The target is a metal-binding protein from Pseudomonas.

Target sequence: MTDERLWRLLGSDGQAYSSAEPGTLAGHRRGKRYGQLDCRAALHAIARGGYVQHRVFFLNQASAIAAGYRPCAMCMPAEYREWKRQQPL

Starting nanobody, numbered sequentially along the chain: EVQLLESGGGEVQPGGSLRLSCAASGFTFSRYDMSWYRQAPGKQREWVSIIWDSGPIYYAESVKGRFTISRDNAKNTLYLQMSSLRAEDTAVYYCARMEDTDYGVGEMAPAYWGQGTLVTVKP

Modelled complex:
């Protein structure tokens, strides 16, 4: 079934675009963090308002990393630990 | 009473060009993202191109480099310039007004459609 929907995503260059495929991850533009679409901390912040204006979406993890975003320690702890291991001492 | 009326369809030979128009009325045209979709015989309707109200333009991969979307907000008209046409471009082409449908995931979808204009690329 062809879906007629489009999604606003953030590309590897950090620029928004329209995609025929939905995002799999969300990010916060100010904090430069990415995580699961259903991250409890992010959903609670959206429910309080204000957070949604900084919310961005990525096709995949590679796009988020290329755009300069770091993984959320809460909802993506394994990815966060790998990211942290790669940081300078 | 949102109305969208496509025109400019017809028969062309492979490699030919056509320019489609979509006349819009009943809403503030300049405030909406606008799209072209197409439906080939026996297939589902598929996205072709979008132009955002702020100007950015995107294309489906199958038409990138051959089709050009544009808009004239003073005339409330959306355009699709088609070049290097192929048999697989044969379809009814639809103009659509796009709307955001779920800000929590960045989703948007067609809300209003025109009646379509037929483009036939001869074998």
């Amino acid at each position: 079934m062809t879906d007629e929907r489009l999604w606003r995503l953030l590309g590897s260059d950090g620029q928004a675009y329209s995609s025929a495929e939905p995002g799999t991850l969300a990010g916060h533009r100010r904090g430069k963090r990415y995580g699961q679409l259903d991250c409890r901390a992010a959903l609670h912040a959206i429910a309080r308002g204000g957070y949604v204006q900084h919310r961005v979406f990525f096709l995949n993890q590679a796009s988020a990393i290329a755009a300069g975003y770091r993984p959320c320690a809460m909802c993506m702890p394994a990815e966060y630990r790998e990211w942290k291991r790669q940081q300078p001492l | 009473e949102v109305q969208l009326l496509e025109s400019g369809g017809g028969e062309v030979q492979p490699g030919g060009s056509l320019r489609l128009s979509c006349a819009a009325s009943g809403f503030t045209f300049s405030r909406y993202d606008m799209s072209w979709y197409r439906q080939a015989p026996g297939k589902q309707r598929e996205w072709v191109s979008i132009i955002w109200d702020s100007g950015p333009i995107y294309y489906a991969e199958s038409v990138k480099g051959r089709f050009t979307i544009s808009r004239d907000n003073a005339k409330n008209t959306l355009y699709l310039q088609m070049s290097s046409l192929r048999a697989e471009d044969t379809a009814v082409y639809y103009c659509a007004r796009m709307e955001d449908t779920d800000y929590g995931v960045g989703e948007m979808a067609p809300a209003y459609w025109g009646q379509g204009t037929l483009v036939t690329v001869k074998p």

All structures and effects described here come from comparing computed models of the complex, and none was measured.

## Step 1: Gly106 and Met108

Glutamine in place of Gly106 and tyrosine in place of Met108, both in the binder's CDR3 loop, were predicted to be harmless but no improvement. The positions kept their backbone hydrogen bonds to target Arg8 and Leu6, respectively. The glutamine added a hydrogen bond to target Gly23 and the tyrosine to target Ser18. Perhaps offsetting this, binder Asp100 lost its salt bridge to target Arg8, and binder Gly104 its backbone hydrogen bond to target Arg55. The starting design remained the parent, the best design so far.

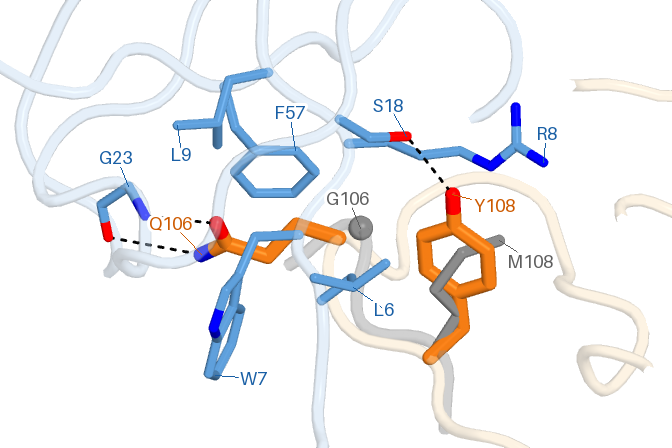
Gln106 and Tyr108 near target Leu6, Arg8, Ser18 and Gly23, with old side chains gray, new ones orange and target residues blue. Throughout, dashed lines are the polar contacts of just the one model drawn; a bond that most other predictions lack is treated as absent in the text.

## Step 2: Ile50 and Glu107

Methionine in place of Ile50 (CDR2) and tryptophan in place of Glu107 (CDR3) gave a large predicted loss. In the parent, the isoleucine lay against target Leu6, while the glutamate touched target Trp7 and formed a salt bridge with target Arg5. The variant could not be placed reliably, so its own contacts were unknown.

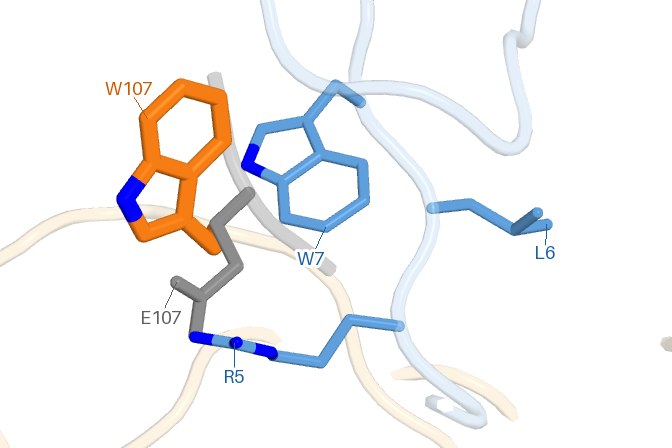
Trp107 overlaid on the parent's pose, near target Arg5, Leu6 and Trp7.

## Step 3: Asp100 and Ala109

In CDR3, glutamate in place of Asp100 and threonine in place of Ala109 were computed to be unfavorable. The aspartate had paired with target Arg8, and the alanine had grazed target Glu4 and Arg5. The charge was preserved, so added size may have mattered, but the model was too uncertain to show this.

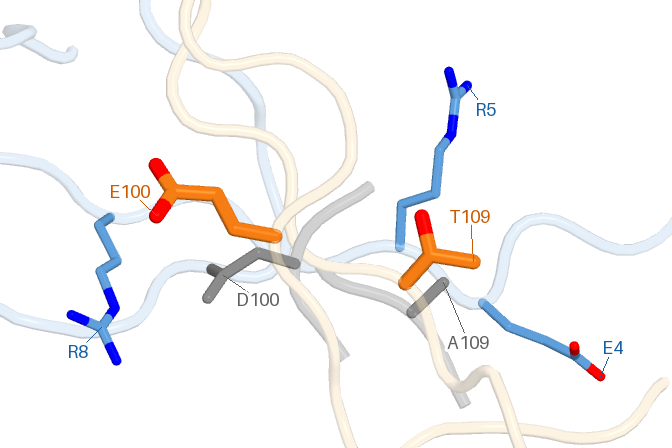
Glu100 and Thr109 with target Glu4, Arg5 and Arg8.

## Step 4: Val105 and Gly106

Arginine in place of Val105 and glutamine in place of Gly106 were predicted to be neutral, and the parent stood. Like the valine, the arginine only brushed target Trp7 and Phe57. The glutamine settled against target Arg8 and Phe57, but binder Gly104 again lost its bond to target Arg55, suggesting an even trade.

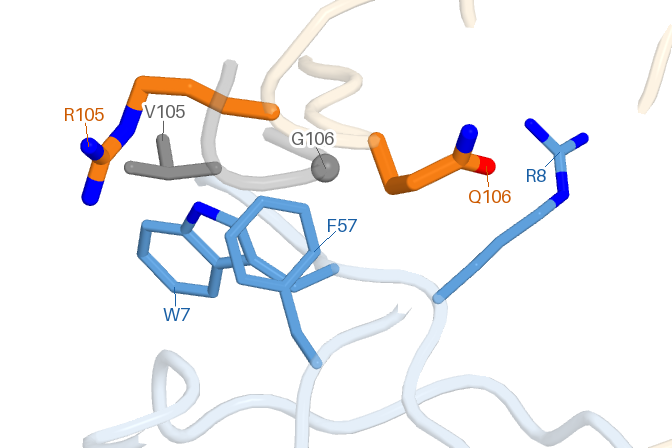
Arg105 and Gln106 beside target Trp7, Arg8 and Phe57.

## Step 5: Met108 and Pro110

Tyrosine in place of Met108 and histidine in place of Pro110 were predicted to be very harmful. The methionine had contacted target Leu6 and Arg8, and the proline target Glu4. No dependable pose emerged. Since the tyrosine was tolerated in step 1, suspicion fell on losing the proline, whose ring may stiffen CDR3.

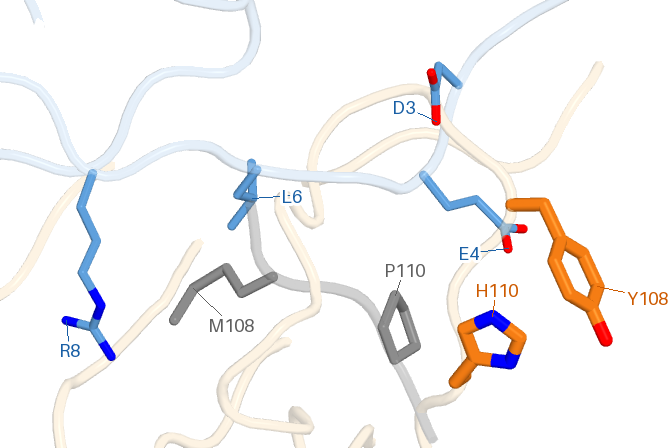
Tyr108 and His110 overlaid on the parent's pose, near target Glu4, Leu6 and Arg8.

## Step 6: Tyr58 and Met108

With methionine in place of Tyr58 (CDR2) and leucine in place of Met108, the predicted loss was large and the pose uncertain. The tyrosine had covered target Tyr17 and Ser18 and hydrogen-bonded to the backbone of target Ala16. Either removing its ring or putting a branched side chain beside target Leu6 could have spoiled the fit.

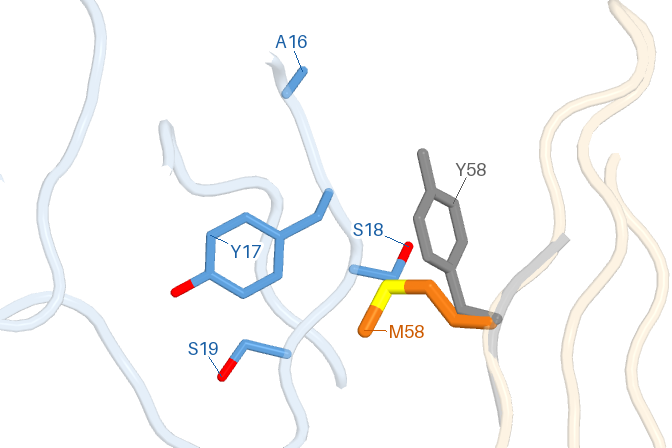
Met58 overlaid on the parent's pose, near target Ala16, Tyr17 and Ser18.

## Step 7: Asp100 and Glu107

Phenylalanine in place of Asp100 and asparagine in place of Glu107 were computed to be strongly unfavorable. The substitutions removed the negative charges that had paired with target Arg8 and Arg5. That was a plausible cause, although no trustworthy structure was available to check it.

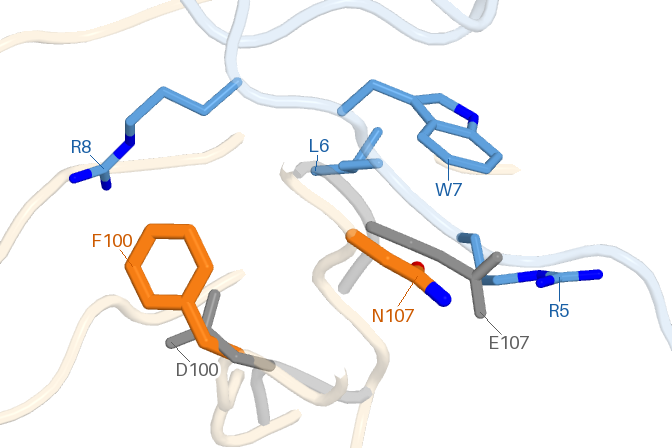
Phe100 and Asn107 with target Arg5, Trp7 and Arg8.

## Step 8: Ile57 and Val105

Alanine in place of Ile57 (CDR2) and arginine in place of Val105 were predicted to be helpful, and this variant became the parent. Position 57 made no consistent target contact before or after. The arginine skimmed target Trp7 and Phe57, as the valine had, and also target Leu37. Such faint contacts did not explain the gain.

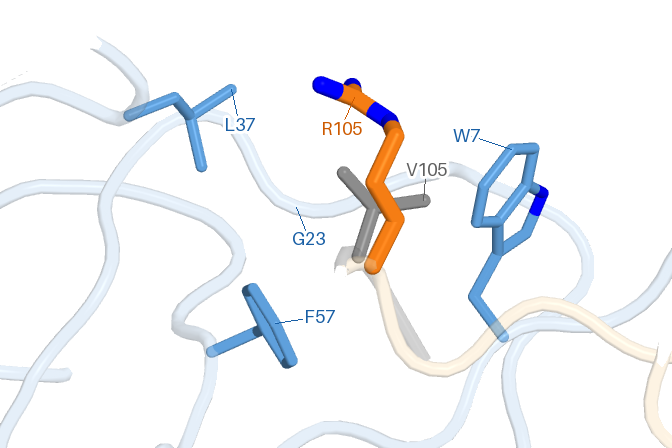
Arg105 near target Trp7, Leu37 and Phe57.

## Step 9: Asp33 and Ser35

In CDR1, isoleucine in place of both Asp33 and Ser35 brought a large predicted loss. The aspartate had formed a salt bridge with target Arg8, and the serine had sat just within reach of target Leu6. Lost charge or crowding may have been responsible, but the new arrangement was unresolved.

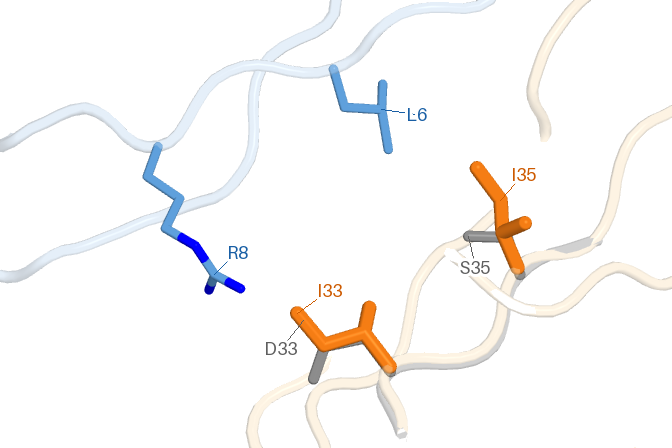
Ile33 and Ile35 overlaid on the parent's pose, near target Leu6 and Arg8.

## Step 10: Gly104 and Glu107

Tyrosine in place of Gly104 and tryptophan in place of Glu107 were predicted to be harmful. The tyrosine kept the backbone bond to target Arg55 and reached target Leu43 and Ile46. The tryptophan still lay against target Arg5 and Trp7 but could not form the salt bridge. Extra hydrophobic contact apparently failed to compensate.

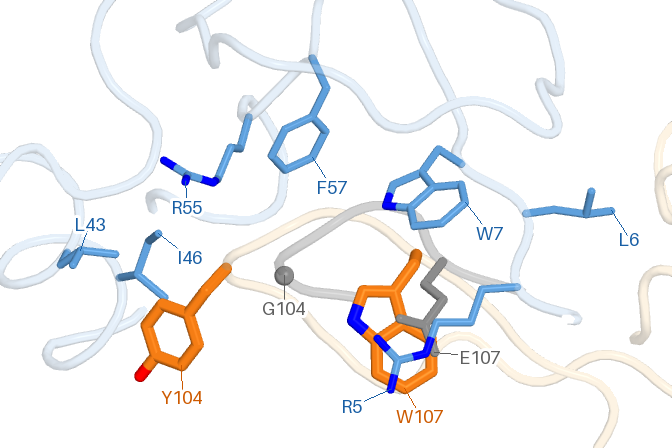
Tyr104 and Trp107 with target Arg5, Trp7, Leu43, Ile46 and Arg55.

## Step 11: Trp52 and Tyr58

Methionine in place of Trp52 and leucine in place of Tyr58 were computed to be highly unfavorable, leaving the pose in doubt. These CDR2 rings had covered the target from Ala16 to Ser18, with the tryptophan hydrogen-bonding to that serine. Smaller, nonaromatic side chains probably could not reproduce this broad contact.

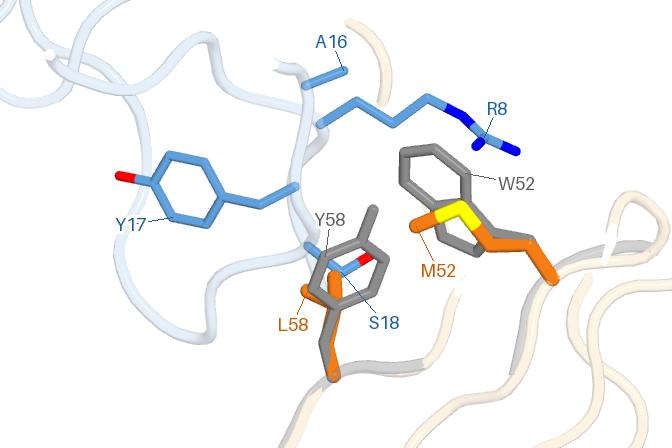
Met52 and Leu58 overlaid on the parent's pose, near target Ala16, Tyr17 and Ser18.

## Step 12: Ser35 and Gly104

Combining isoleucine in place of Ser35 with histidine in place of Gly104 produced a large predicted loss. The serine had lightly touched target Leu6, and the glycine had bonded to target Arg55. New contacts could not be assigned. Both variants carrying Ile35 fared poorly, hinting at limited room there, though neither isolated it.

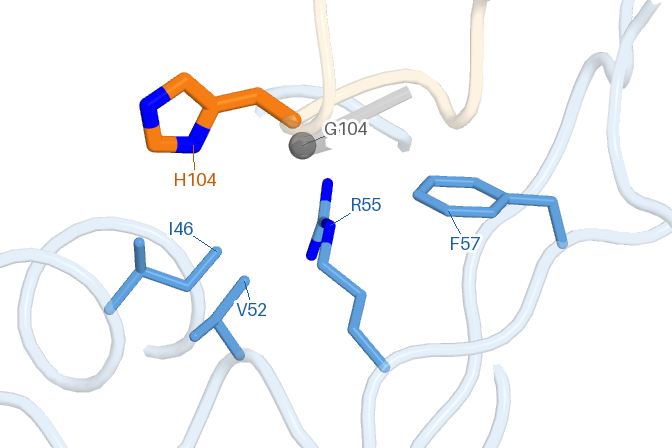
His104 near target Ile46, Val52, Arg55 and Phe57.

## Step 13: Arg105 and Pro110

Valine in place of Arg105 and arginine in place of Pro110 were predicted to be severely harmful, with no settled pose. Valine had been accommodated in the starting design, so replacing the proline beside target Glu4 seemed the likelier cause, even though arginine could in principle pair with that acid.

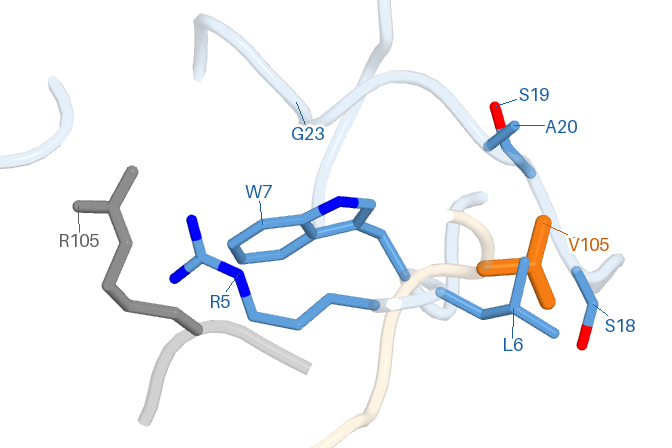
Val105 overlaid on the parent's pose, with target Arg5, Leu6, Trp7 and Ser18.

## Step 14: Tyr58 and Gly104

Phenylalanine in place of Tyr58 and glutamine in place of Gly104 yielded a predicted gain and were carried forward. The ring stayed against target Tyr17 and Ser18 without the hydrogen bond to target Ala16, so the hydroxyl appeared dispensable. The glutamine kept the backbone bond to target Arg55, while target Arg8 exchanged contact with binder Met108 for binder Trp52. The source of the gain was unclear.

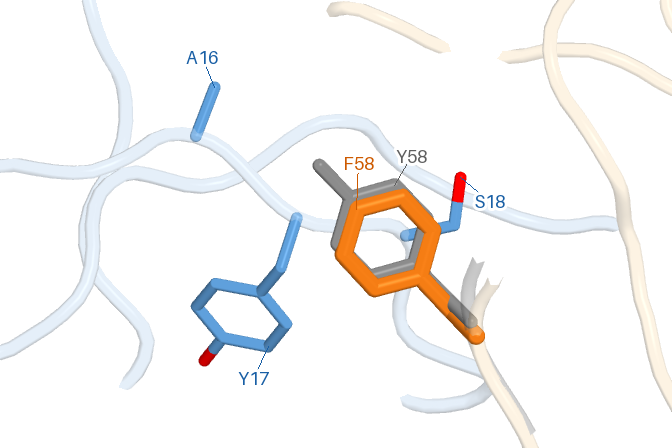
Phe58 beside target Ala16, Tyr17 and Ser18.

## Step 15: Arg105 and Gly106

Threonine in place of Arg105 and alanine in place of Gly106 were computed to be very unfavorable. In this parent the arginine sat near the like charge of target Arg5, and the glycine bonded to the backbone of target Arg8. The variant's placement was unreliable and the loss unexplained, since position 106 had earlier accepted the larger glutamine.

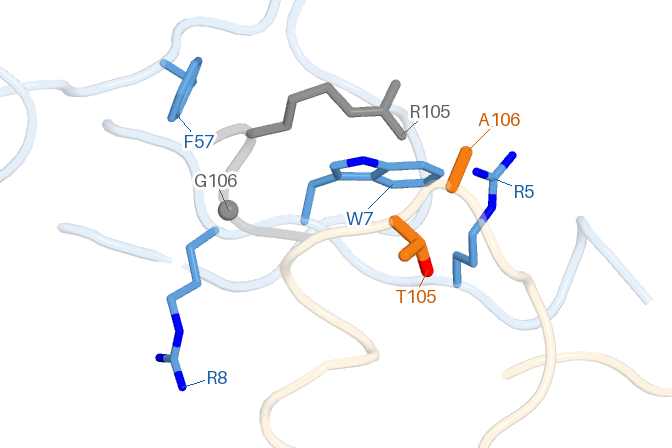
Thr105 and Ala106 overlaid on the parent's pose, near target Arg5, Trp7, Arg8 and Phe57.

## Step 16: Tyr103 and Gln104

Lysine in place of Tyr103 and glycine in place of Gln104 were computed to be favorable, giving a new parent. The tyrosine had lacked a stable target contact, and the lysine only grazed target Phe57. The restored glycine kept the backbone bond to target Arg55. These CDR3 contacts offered no clear reason for the improvement.

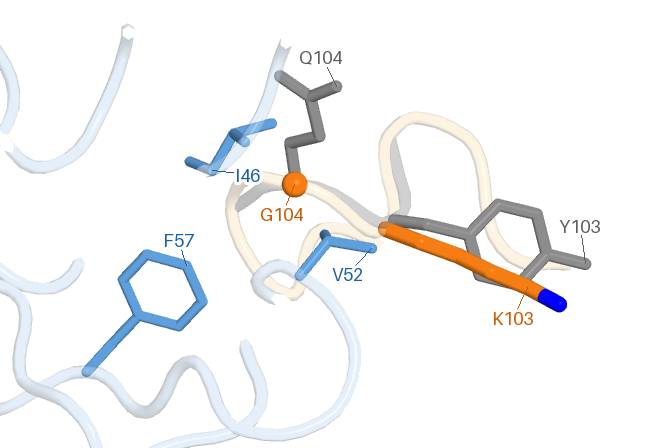
Lys103 and Gly104 near target Ile46, Val52 and Phe57.

## Step 17: Glu107 and Met108

Arginine in place of Glu107 and tyrosine in place of Met108 made little predicted difference, so the parent was kept. The arginine still rested on target Arg5 and Trp7, but like charges replaced the salt bridge. The tyrosine added contact with target Trp7 and Arg8 and a hydrogen bond to target Ser18, possibly balancing that cost. The salt bridge was evidently not required in every setting.

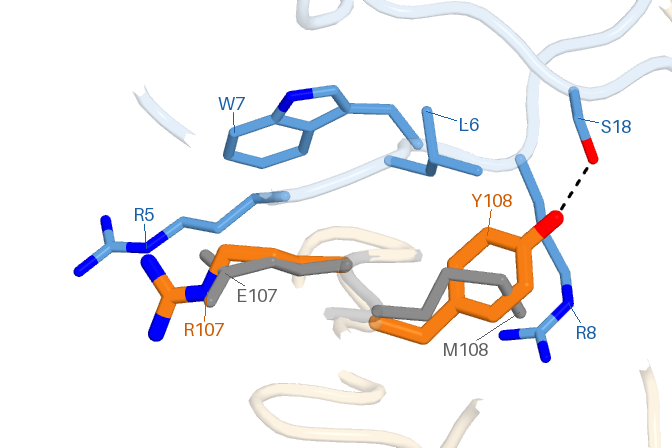
Arg107 and Tyr108 with target Arg5, Trp7, Arg8 and Ser18.

## Step 18: Trp52 and Pro110

For valine in place of Trp52 and asparagine in place of Pro110, the predicted loss was large. The tryptophan had spanned target Arg8 and Ala16 to Ser18, a surface valine is probably too small to cover, and the proline had met target Glu4. No reliable pose remained, and either substitution could have contributed.

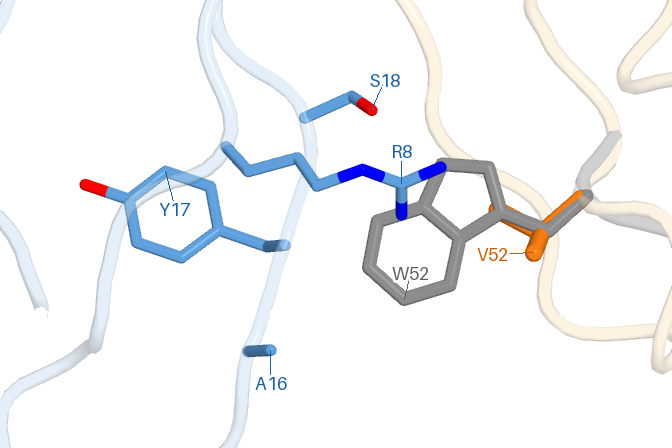
Val52 overlaid on the parent's pose, near target Arg8, Ala16, Tyr17 and Ser18.

## Step 19: Ile50 and Arg105

Tyrosine in place of Ile50 and glutamine in place of Arg105 were predicted to be very harmful. The isoleucine had fitted against target Leu6, whereas the arginine had only skirted target Trp7 and Phe57. Disturbed packing around that leucine would also fit step 2, but both poses were uncertain.

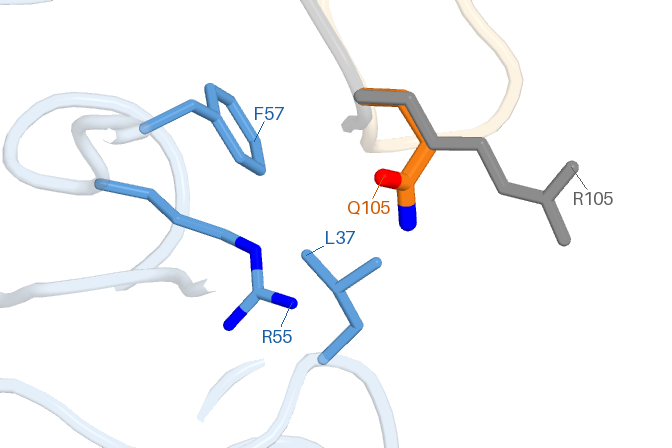
Gln105 overlaid on the parent's pose, near target Leu37, Arg55 and Phe57.

## The resulting design

The best design came from step 16 and represented a large predicted gain over the start. It carried alanine in place of Ile57, phenylalanine in place of Tyr58, lysine in place of Tyr103 and arginine in place of Val105. Its interface was modelled with moderate confidence.

Final sequence: EVQLLESGGGEVQPGGSLRLSCAASGFTFSRYDMSWYRQAPGKQREWVSIIWDSGPAFYAESVKGRFTISRDNAKNTLYLQMSSLRAEDTAVYYCARMEDTDKGRGEMAPAYWGQGTLVTVKP

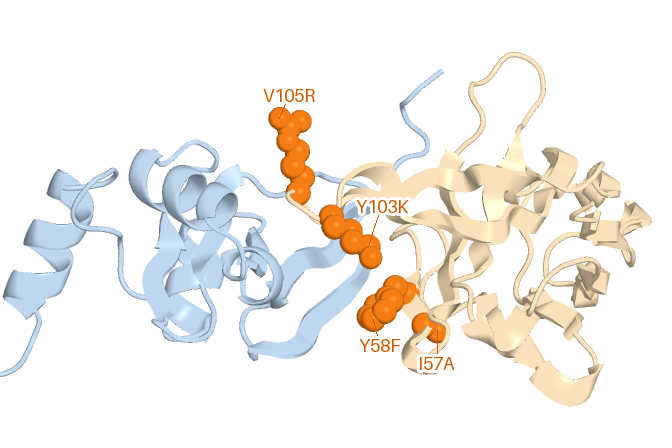
The final complex, with the target pale blue, the binder pale orange and side chains that differ from the start as orange spheres.

## What this target wants

The predictions favored a binder whose CDR3 backbone, at positions 106 and 108, paired with the target strand from Leu6 to Arg8, while the backbone at 104 bonded to target Arg55. Hydrophobic binder residues Trp47, Ile50, Met98 and Met108 surrounded target Leu6, and binder Tyr37, Arg45, Pro110 and Trp113 held target Glu4. The binder's acidic Asp33 and Glu107 met target Arg8 and Arg5, although arginine at 107 was tolerated alongside Tyr108.

The models also favored aromatic rings at binder positions 52 and 58, over target Tyr17 and Ser18. Lysine at 103 and arginine at 105 belonged to helpful pairs, for reasons the contacts left open. The predictions argued against removing those rings, Asp33 or Pro110, replacing Ile50, or putting isoleucine at 35 or tryptophan at 107. Because all substitutions came in pairs, each of these preferences remains an inference.